# A nanobody against a Trueperaceae resolvase

The starting design was a 124-residue nanobody (VHH) modeled against a resolvase from Trueperaceae, possibly a single domain of it.

Target: MVVGIDPGRNVGVAFVQPDGRLEQALIITLDQLATLNIPLGATLVVGGGTGSESVQAVLRQRRLAFVVLDEHGTSLEASTLYFRDHPPRGLKRLIPKGLWWPPRPLDDYAAYAIALRYLAPNAGTSCG

Starting design: QVQLQESGGGLVQAGGSLRLSCATSTHISDFGAVAWFRQAPGKEREFVAVLYVKVDLTDYANSVKNRFTISRDNAKNTVYLQMNSLKPEDTAVYYCAAANRFRGNYDEDEFDNWGQGTQVTVSS

The predicted pose of the binder on its target:
């Protein structure tokens, strides 16, 4: 289990299986992160952007190990992953994909993108 | 398949309280989330409350915040909705729903399993 964490004003959290499958996504406060139930043996991966130091401080206070990754471009990846899981319905399907706008903040899907970057050290190597 | 059964609905006067129960056929920890929805006559089914099972967090619709509390009893495989300070606008059929994986959306499509519903009627 890999837990991606997108720092910021709100904290995105994504629980991701080793095969890249999203098990759970949520957007929480920093206070909620301080008490969030995290599975034993999970690998925590934190984005390096704004608010990362506050997230890291909470994780250190909890005595949780983590890896920090560069999060540049995760906003676009988050949008792509979101619409893969939640494709537009009805007449919105006629709008060109480049103009799709998510109906809510995607901090949780940014955390998903961070987790996927950690899981893909062999990016471009897939059985298929 | 997973079965969900609601109980505890009924007629109650405005300002009163009622507790709904949702019995599940499997252990609650097997779900990503368990939620309550409701549907008033002629309206769409709407989100009420959610329990994020794996991380033990809760969230609520603004219309019920501070009046309703979602909780669980793992030993009984039961999720509860405590409804206090009930209003006539809370009159609806209340549904229990469970998601195997919860991916952040509070709409009906996120939930894989549904109960049959229990009627709550709040008289003025």
């Amino acid at each position: 289990m890999v837990v991606g964490i997108d720092p910021g004003r709100n904290v995105g959290v994504a629980f991701v299986q080793p095969d890249g499958r999203l098990e759970q996504a949520l957007i929480i406060t920093l206070d909620q992160l301080a008490t969030l139930n995290i599975p034993l043996g999970a690998t925590l991966v934190v984005g390096g952007g704004t608010g990362s130091e506050s997230v890291q401080a909470v994780l250190r206070q909890r005595r949780l190990a983590f890896v920090v990754l560069d999060e540049h471009g995760t906003s676009l990846e988050a949008s792509t992953l979101y619409f893969r899981d939640h494709p537009p319905r009805g007449l919105k399907r006629l709008i060109p994909k480049g103009l799709w706008w998510p109906p809510r903040p995607l901090d949780d899907y940014a955390a998903y993108a961070i987790a996927l970057r950690y899981l893909a050290p062999n990016a471009g190597t897939s059985c298929g | 398949q997973v079965q969900l059964q609601e109980s505890g609905g009924g007629l109650v006067q405005a300002g009163g309280s009622l507790r709904l129960s949702c019995a599940t056929s499997t252990h609650i920890s097997d779900f990503g989330a368990v939620a309550w929805f409701r549907q008033a006559p002629g309206k769409e089914r709407e989100f009420v409350a959610v329990l994020y099972v794996k991380v033990d967090l809760t969230d609520y619709a603004n219309s019920v915040k501070n009046r309703f509390t979602i909780s669980r009893d793992n030993a009984k495989n039961t999720v509860y909705l405590q409804m206090n300070s009930l209003k006539p606008e809370d009159t609806a059929v209340y549904y229990c729903a469970a998601a195997n994986r919860f991916r952040g959306n509070y709409d009906e499509d996120e939930f894989d399993n549904w109960g049959q519903g229990t009627q709550v009627t709040v008289s003025s």

Numbering runs sequentially along each chain, not by an antibody scheme. All structures here were computed, and each statement about binding is a prediction from those models, not a measurement.

In CDR2, Y52, V55 and L57 covered a hydrophobic patch formed by the target's F15, L26 and L36. In CDR3, F102 paired its backbone with the target's strand at E23 and A25. Binder N105 hydrogen-bonded to target Y82, H86 and R104, and binder D109 formed a salt bridge with target R89.

## The strand face and its neighboring loops

With G32P/D56N, predicted affinity rose, and this variant became the working design. In CDR1, P32 rested against target Q24, which glycine had only grazed, while N56 in CDR2 came within reach of target N37. Binder K54 gained a salt bridge to target E23, and binder L57 met target Q32. Proline may have added surface and stiffened the loop, but neither mutation was isolated.

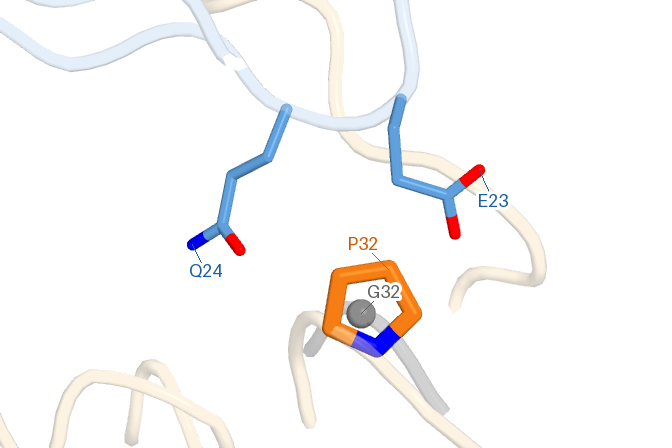
G32P near target E23 and Q24, with the old side chain gray, the new one orange and target residues blue. The close-ups each come from a single predicted structure, whose polar contacts are dashed; a bond that most other predictions lack is treated as absent in the text.

Y52R/R101P left predicted affinity about level and was not kept. R52 lay against target L26 as tyrosine had. P101 still touched target E23 and removed a positive charge beside target R21, but any relief may have been offset elsewhere: binder R103 lost a backbone hydrogen bond to target H86.

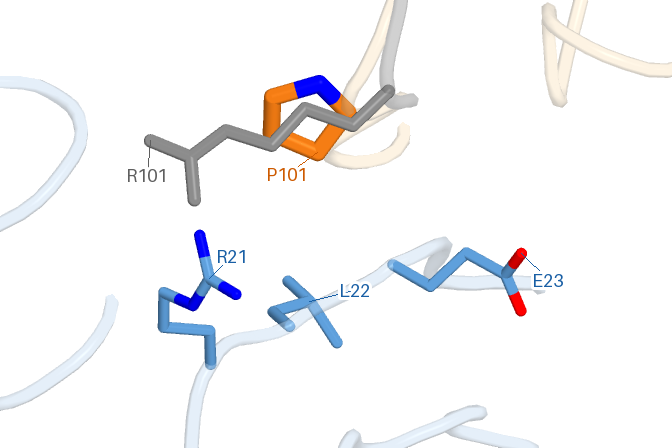
R101P beside target R21, L22 and E23.

Y52H alone raised predicted affinity and was carried forward. Histidine, a smaller ring with polar nitrogens, leaned on target L26 just as tyrosine had, so the contacts did not explain the gain.

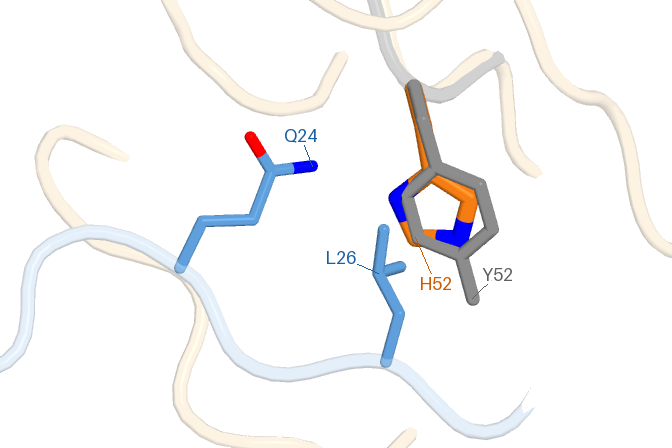
Y52H with target Q24 and L26.

Predicted affinity fell sharply for K54R/N56F/E110P, and the model could not place the binder reliably. The original residues had only brushed the target: K54 at Q24 and N37, N56 at N37, and E110 at H86. Added bulk in CDR2 or a proline in CDR3 may have disturbed loop shape.

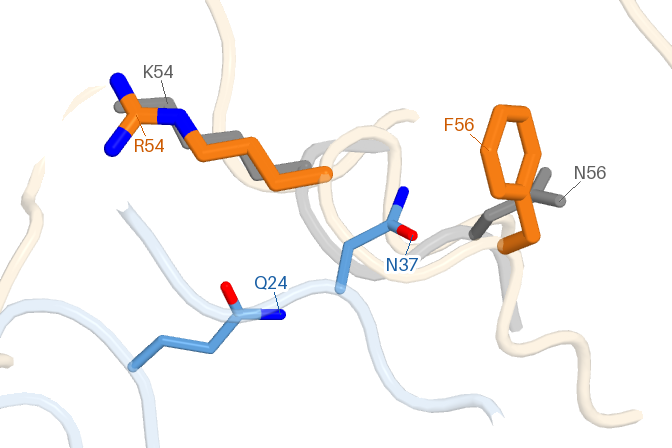
K54R and N56F near target Q24 and N37, with the variant laid onto the earlier pose.

K54N/V55L/G104E also brought a steep fall in predicted affinity, with no dependable binding mode. Beyond the peripheral K54, it altered V55, which had nestled among target F15, L26 and L36, and G104, which had lain near target A25, R104 and D108. Leucine may have overfilled the patch, or glutamate may have been crowded and repelled by target D108.

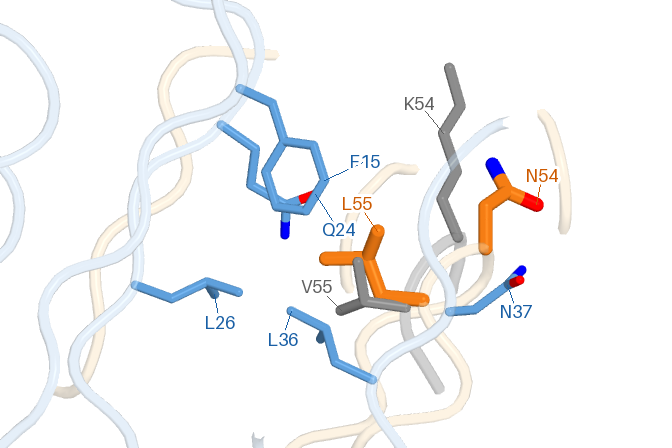
V55L and K54N with target F15, Q24, L26, L36 and N37.

H52Q/L57I lowered predicted affinity. Q52 stayed on target L26 and added a hydrogen bond to target Q24, while I57 kept target L36 but lost target Q32. The new bond apparently did not make up for losing the ring or changing the leucine's shape.

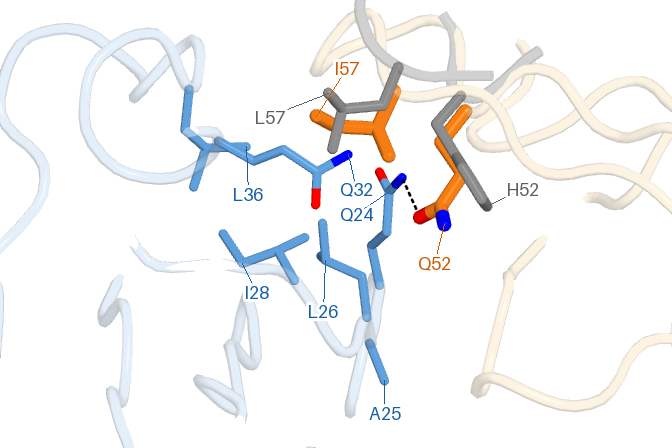
L57I and H52Q among target Q24, L26, I28, Q32 and L36.

## CDR3 against the helices and strand edge

Predicted affinity dropped with N56G/N105S. Position 56 remained marginal at target N37, but S105 lost asparagine's hydrogen bonds to target Y82, H86 and R104. Serine was probably too short to bridge them, and new backbone bonds from binder V55 and G104 did not compensate.

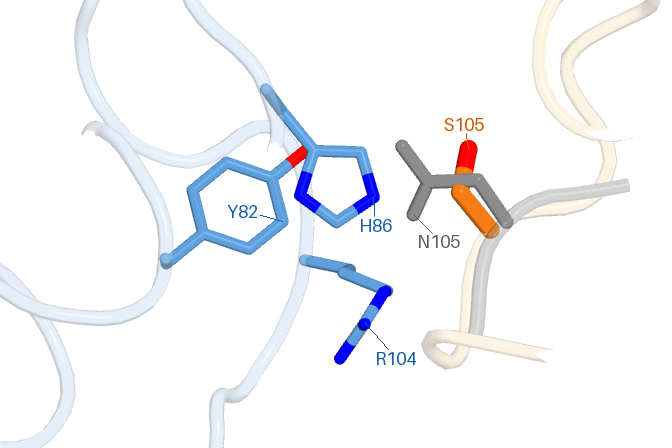
N105S facing target Y82, H86 and R104.

H52V/R103F cut predicted affinity heavily and left the binding mode uncertain. H52 had covered target L26, and R103 had stretched along target L22 and D85 while bonding to the backbone of H86. A rigid phenyl ring may not have fitted where a flexible chain did, though valine could also have been responsible.

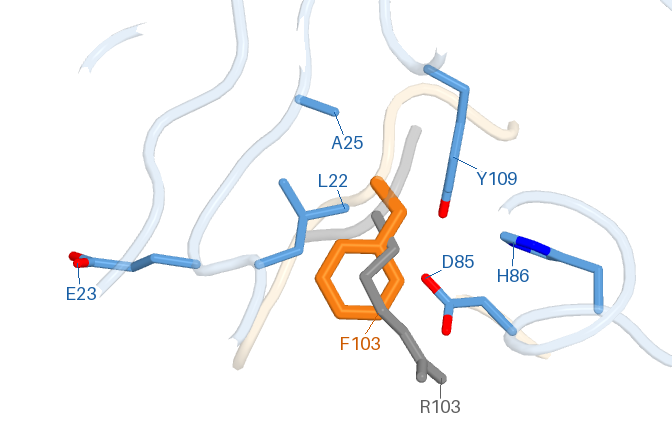
R103F with target L22, D85, H86 and Y109.

For N105V/E110Q, predicted affinity fell a long way. Q110 skimmed target H86 as glutamate had. V105 still sat against that histidine, but its nonpolar side chain could not hydrogen-bond to it or to target Y82 and R104, the likeliest source of the loss.

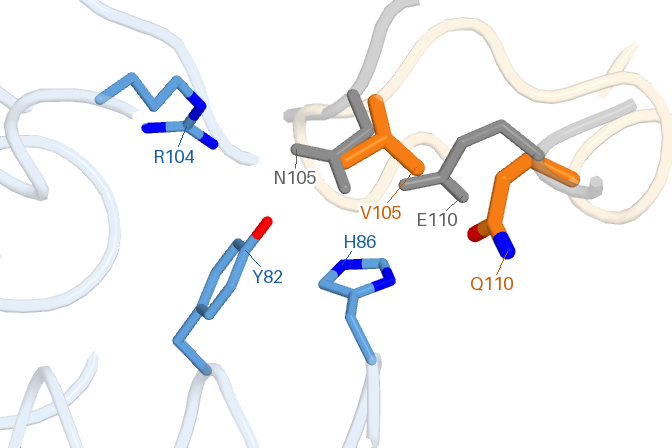
N105V and E110Q with target Y82, H86 and R104.

R101Q/F102S/R103L sent predicted affinity far down, and no trustworthy placement emerged. This stretch had run along the target's R21 to L26 segment, with F102 pairing to the strand and resting on target L26. Serine could in principle keep the backbone bonds but not the ring's contact; the individual effects could not be separated.

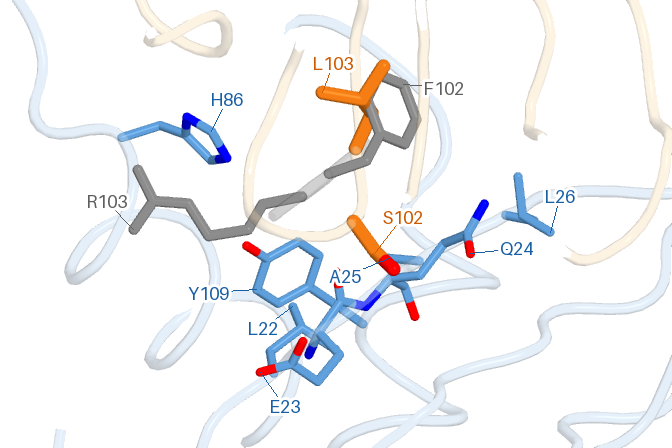
R103L and F102S near target L22 to L26, H86 and Y109, with the variant laid onto the earlier pose.

## CDR1 and CDR3 around the strand

P32Y/N100K/R103L raised predicted affinity and became the working design. Y32 spread over target E23 as well as Q24, whereas K100, like asparagine, only grazed target E23. L103 preserved arginine's contacts with target L22, D85 and H86 and added a backbone hydrogen bond to target Y109. Binder G104 gained one to target R104. Broader coverage and better backbone seating were plausible causes, with the credit shared.

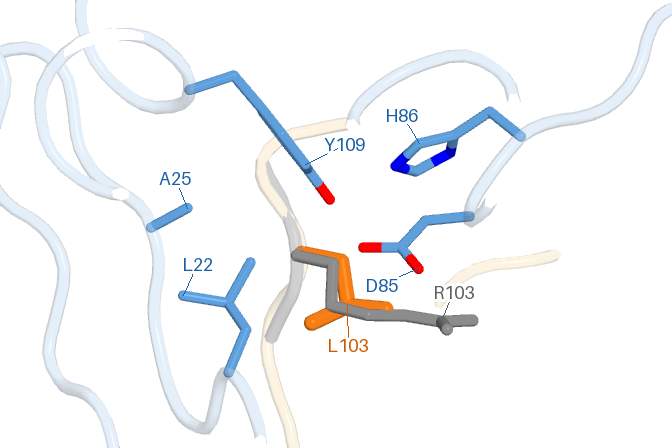
R103L among target L22, A25, D85, H86 and Y109.

Predicted affinity fell steeply with Y32N/L57V/L103I. N32 traded the ring's coverage for a hydrogen bond to target Q24, and V57 moved from target Q32 and L36 to L26 and I28. I103 lost leucine's contacts and merely brushed target Q24 and A25, while binder R101 left target R21 and E23. The whole binder seemed to have shifted, perhaps because side chains branched next to the backbone fitted poorly.

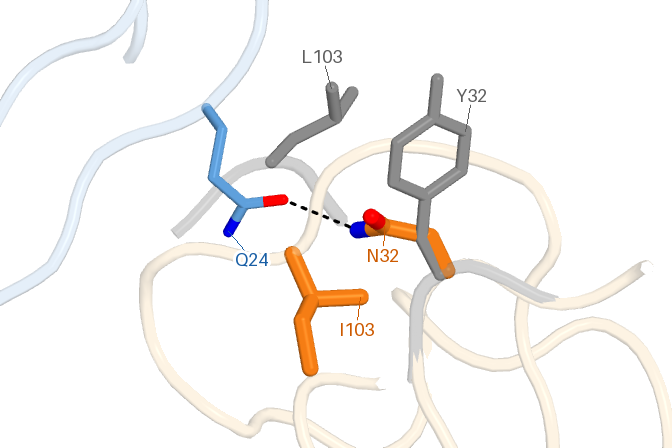
L103I and Y32N with target Q24, the old binder laid onto the new pose.

## The R89 edge and the flanking contacts

D109I made no clear difference to predicted affinity and was not adopted. Isoleucine lay against target R89 in place of aspartate's salt bridge, suggesting that nonpolar contact with the arginine could stand in for charge pairing.

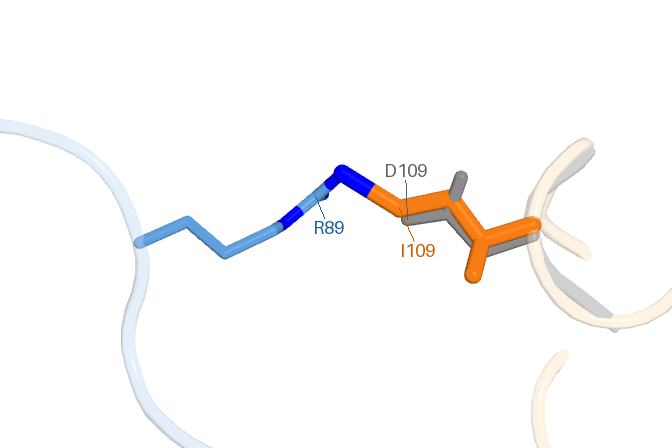
D109I beside target R89.

Y32S/G104S/N105D produced a large fall in predicted affinity. S32 hardly reached target E23 and Q24. S104 hydrogen-bonded to target H86 and touched target Y109, and D105 kept target Y82 and formed a salt bridge with target R104, but lost H86. Binder F102 lost its backbone pairing with target A25 and its contact with L26, so the new polar contacts may have come at the strand's expense.

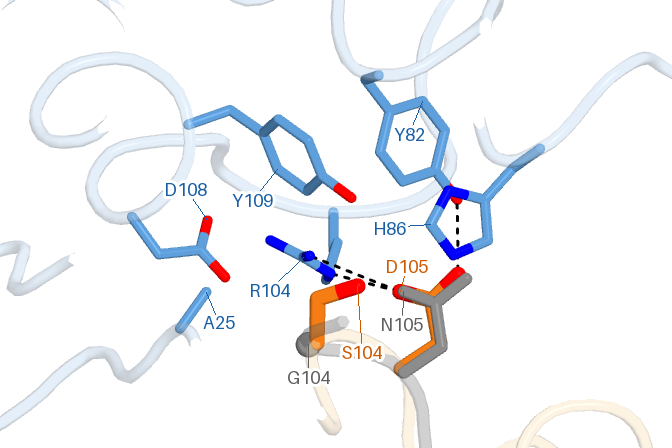
N105D and G104S with target Y82, H86, R104, D108 and Y109.

With H52F/G104L, predicted affinity plunged and the model found no convincing pose. Phenylalanine replaced the polar ring on target L26, and leucine replaced the glycine whose backbone bonded to target R104. Position 104 may have had little room for a side chain, although it was never changed alone.

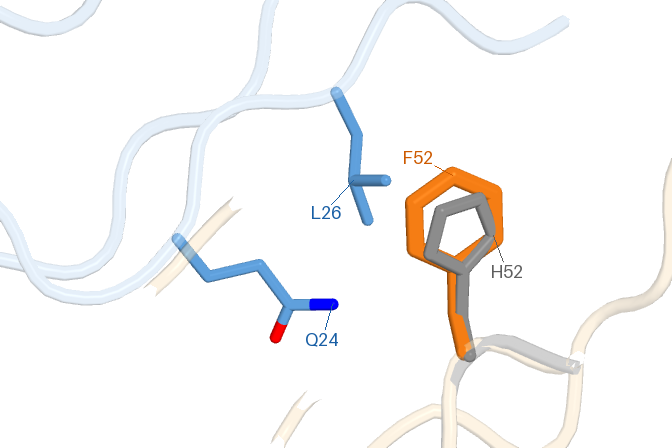
H52F near target Q24 and L26, with the variant laid onto the earlier pose.

Restoring two starting residues, Y32G/L103R, lowered predicted affinity. R103 made the same contacts as leucine, but G32 lost target E23 and barely met Q24. Binder G104 lost its bond to target R104, while H52 gained one to target Q24. The missing tyrosine was the more visible explanation.

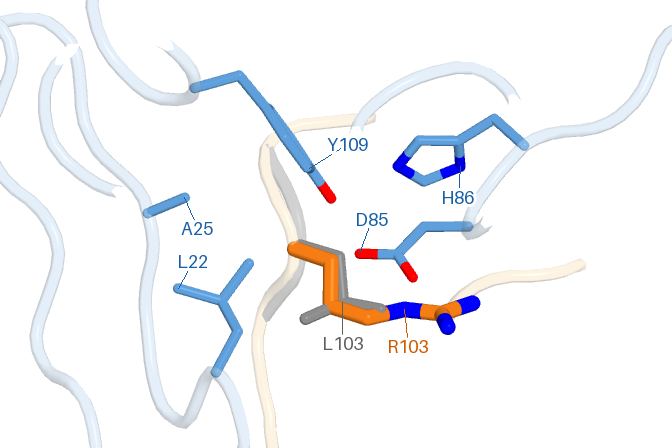
L103R with target L22, A25, D85, H86 and Y109.

Predicted affinity also declined with N105S/D109S/E110D. S105 again gave up the hydrogen bonds to target Y82, H86 and R104, and S109 lost hold of target R89. A new hydrogen bond from D110 to target H86 apparently could not replace them.

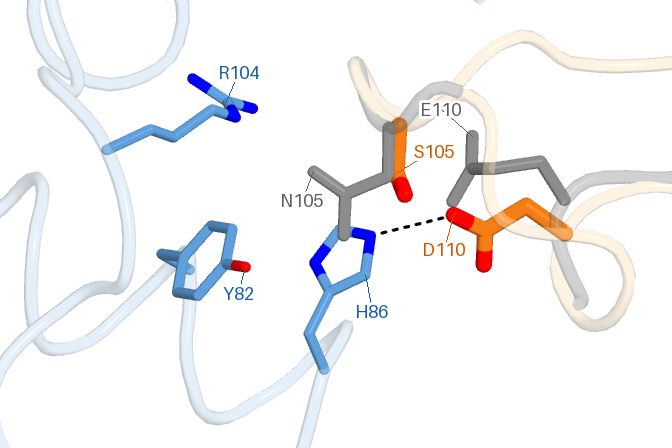
N105S and E110D with target Y82, H86 and R104.

## What the target wants from a binder

The best design carried G32Y/Y52H/D56N/N100K/R103L relative to the start. Its predicted affinity was far higher, and its interface was modeled with confidence.

Final design: QVQLQESGGGLVQAGGSLRLSCATSTHISDFYAVAWFRQAPGKEREFVAVLHVKVNLTDYANSVKNRFTISRDNAKNTVYLQMNSLKPEDTAVYYCAAAKRFLGNYDEDEFDNWGQGTQVTVSS

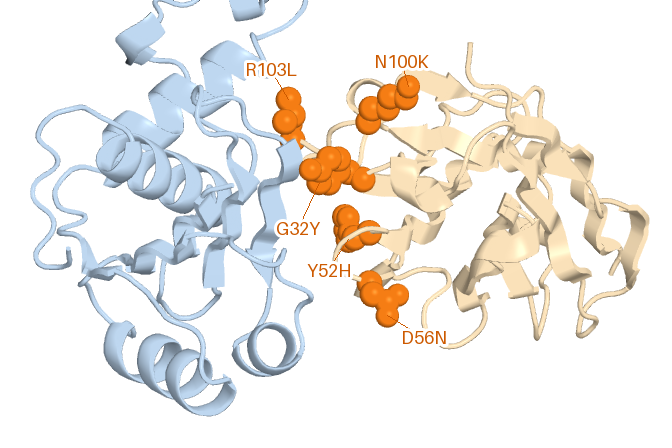
The final complex, with the target pale blue, the binder pale orange and side chains that differ from the start as orange spheres.

The predictions favored a CDR3 that pairs with the target's strand at E23 and A25, with F102 covering target L26 and leucine or arginine at 103 along target L22 and D85. They favored glycine at 104 and asparagine at 105, whose amide can both donate and accept hydrogen bonds among target Y82, H86 and R104. In CDR2, they favored H52, V55 and L57 over the target's F15, L26 and L36 patch, and in CDR1 a broad ring at 32 across target E23 and Q24. Binder position 109 accepted either aspartate or isoleucine against target R89.

The models argued against adding a side chain at 104, replacing N105, shrinking Y32, or trading leucine at 57 or 103 for a β-branched residue, though all of these were tested only in combination. Extra hydrogen bonds did not rescue variants that gave up established contacts.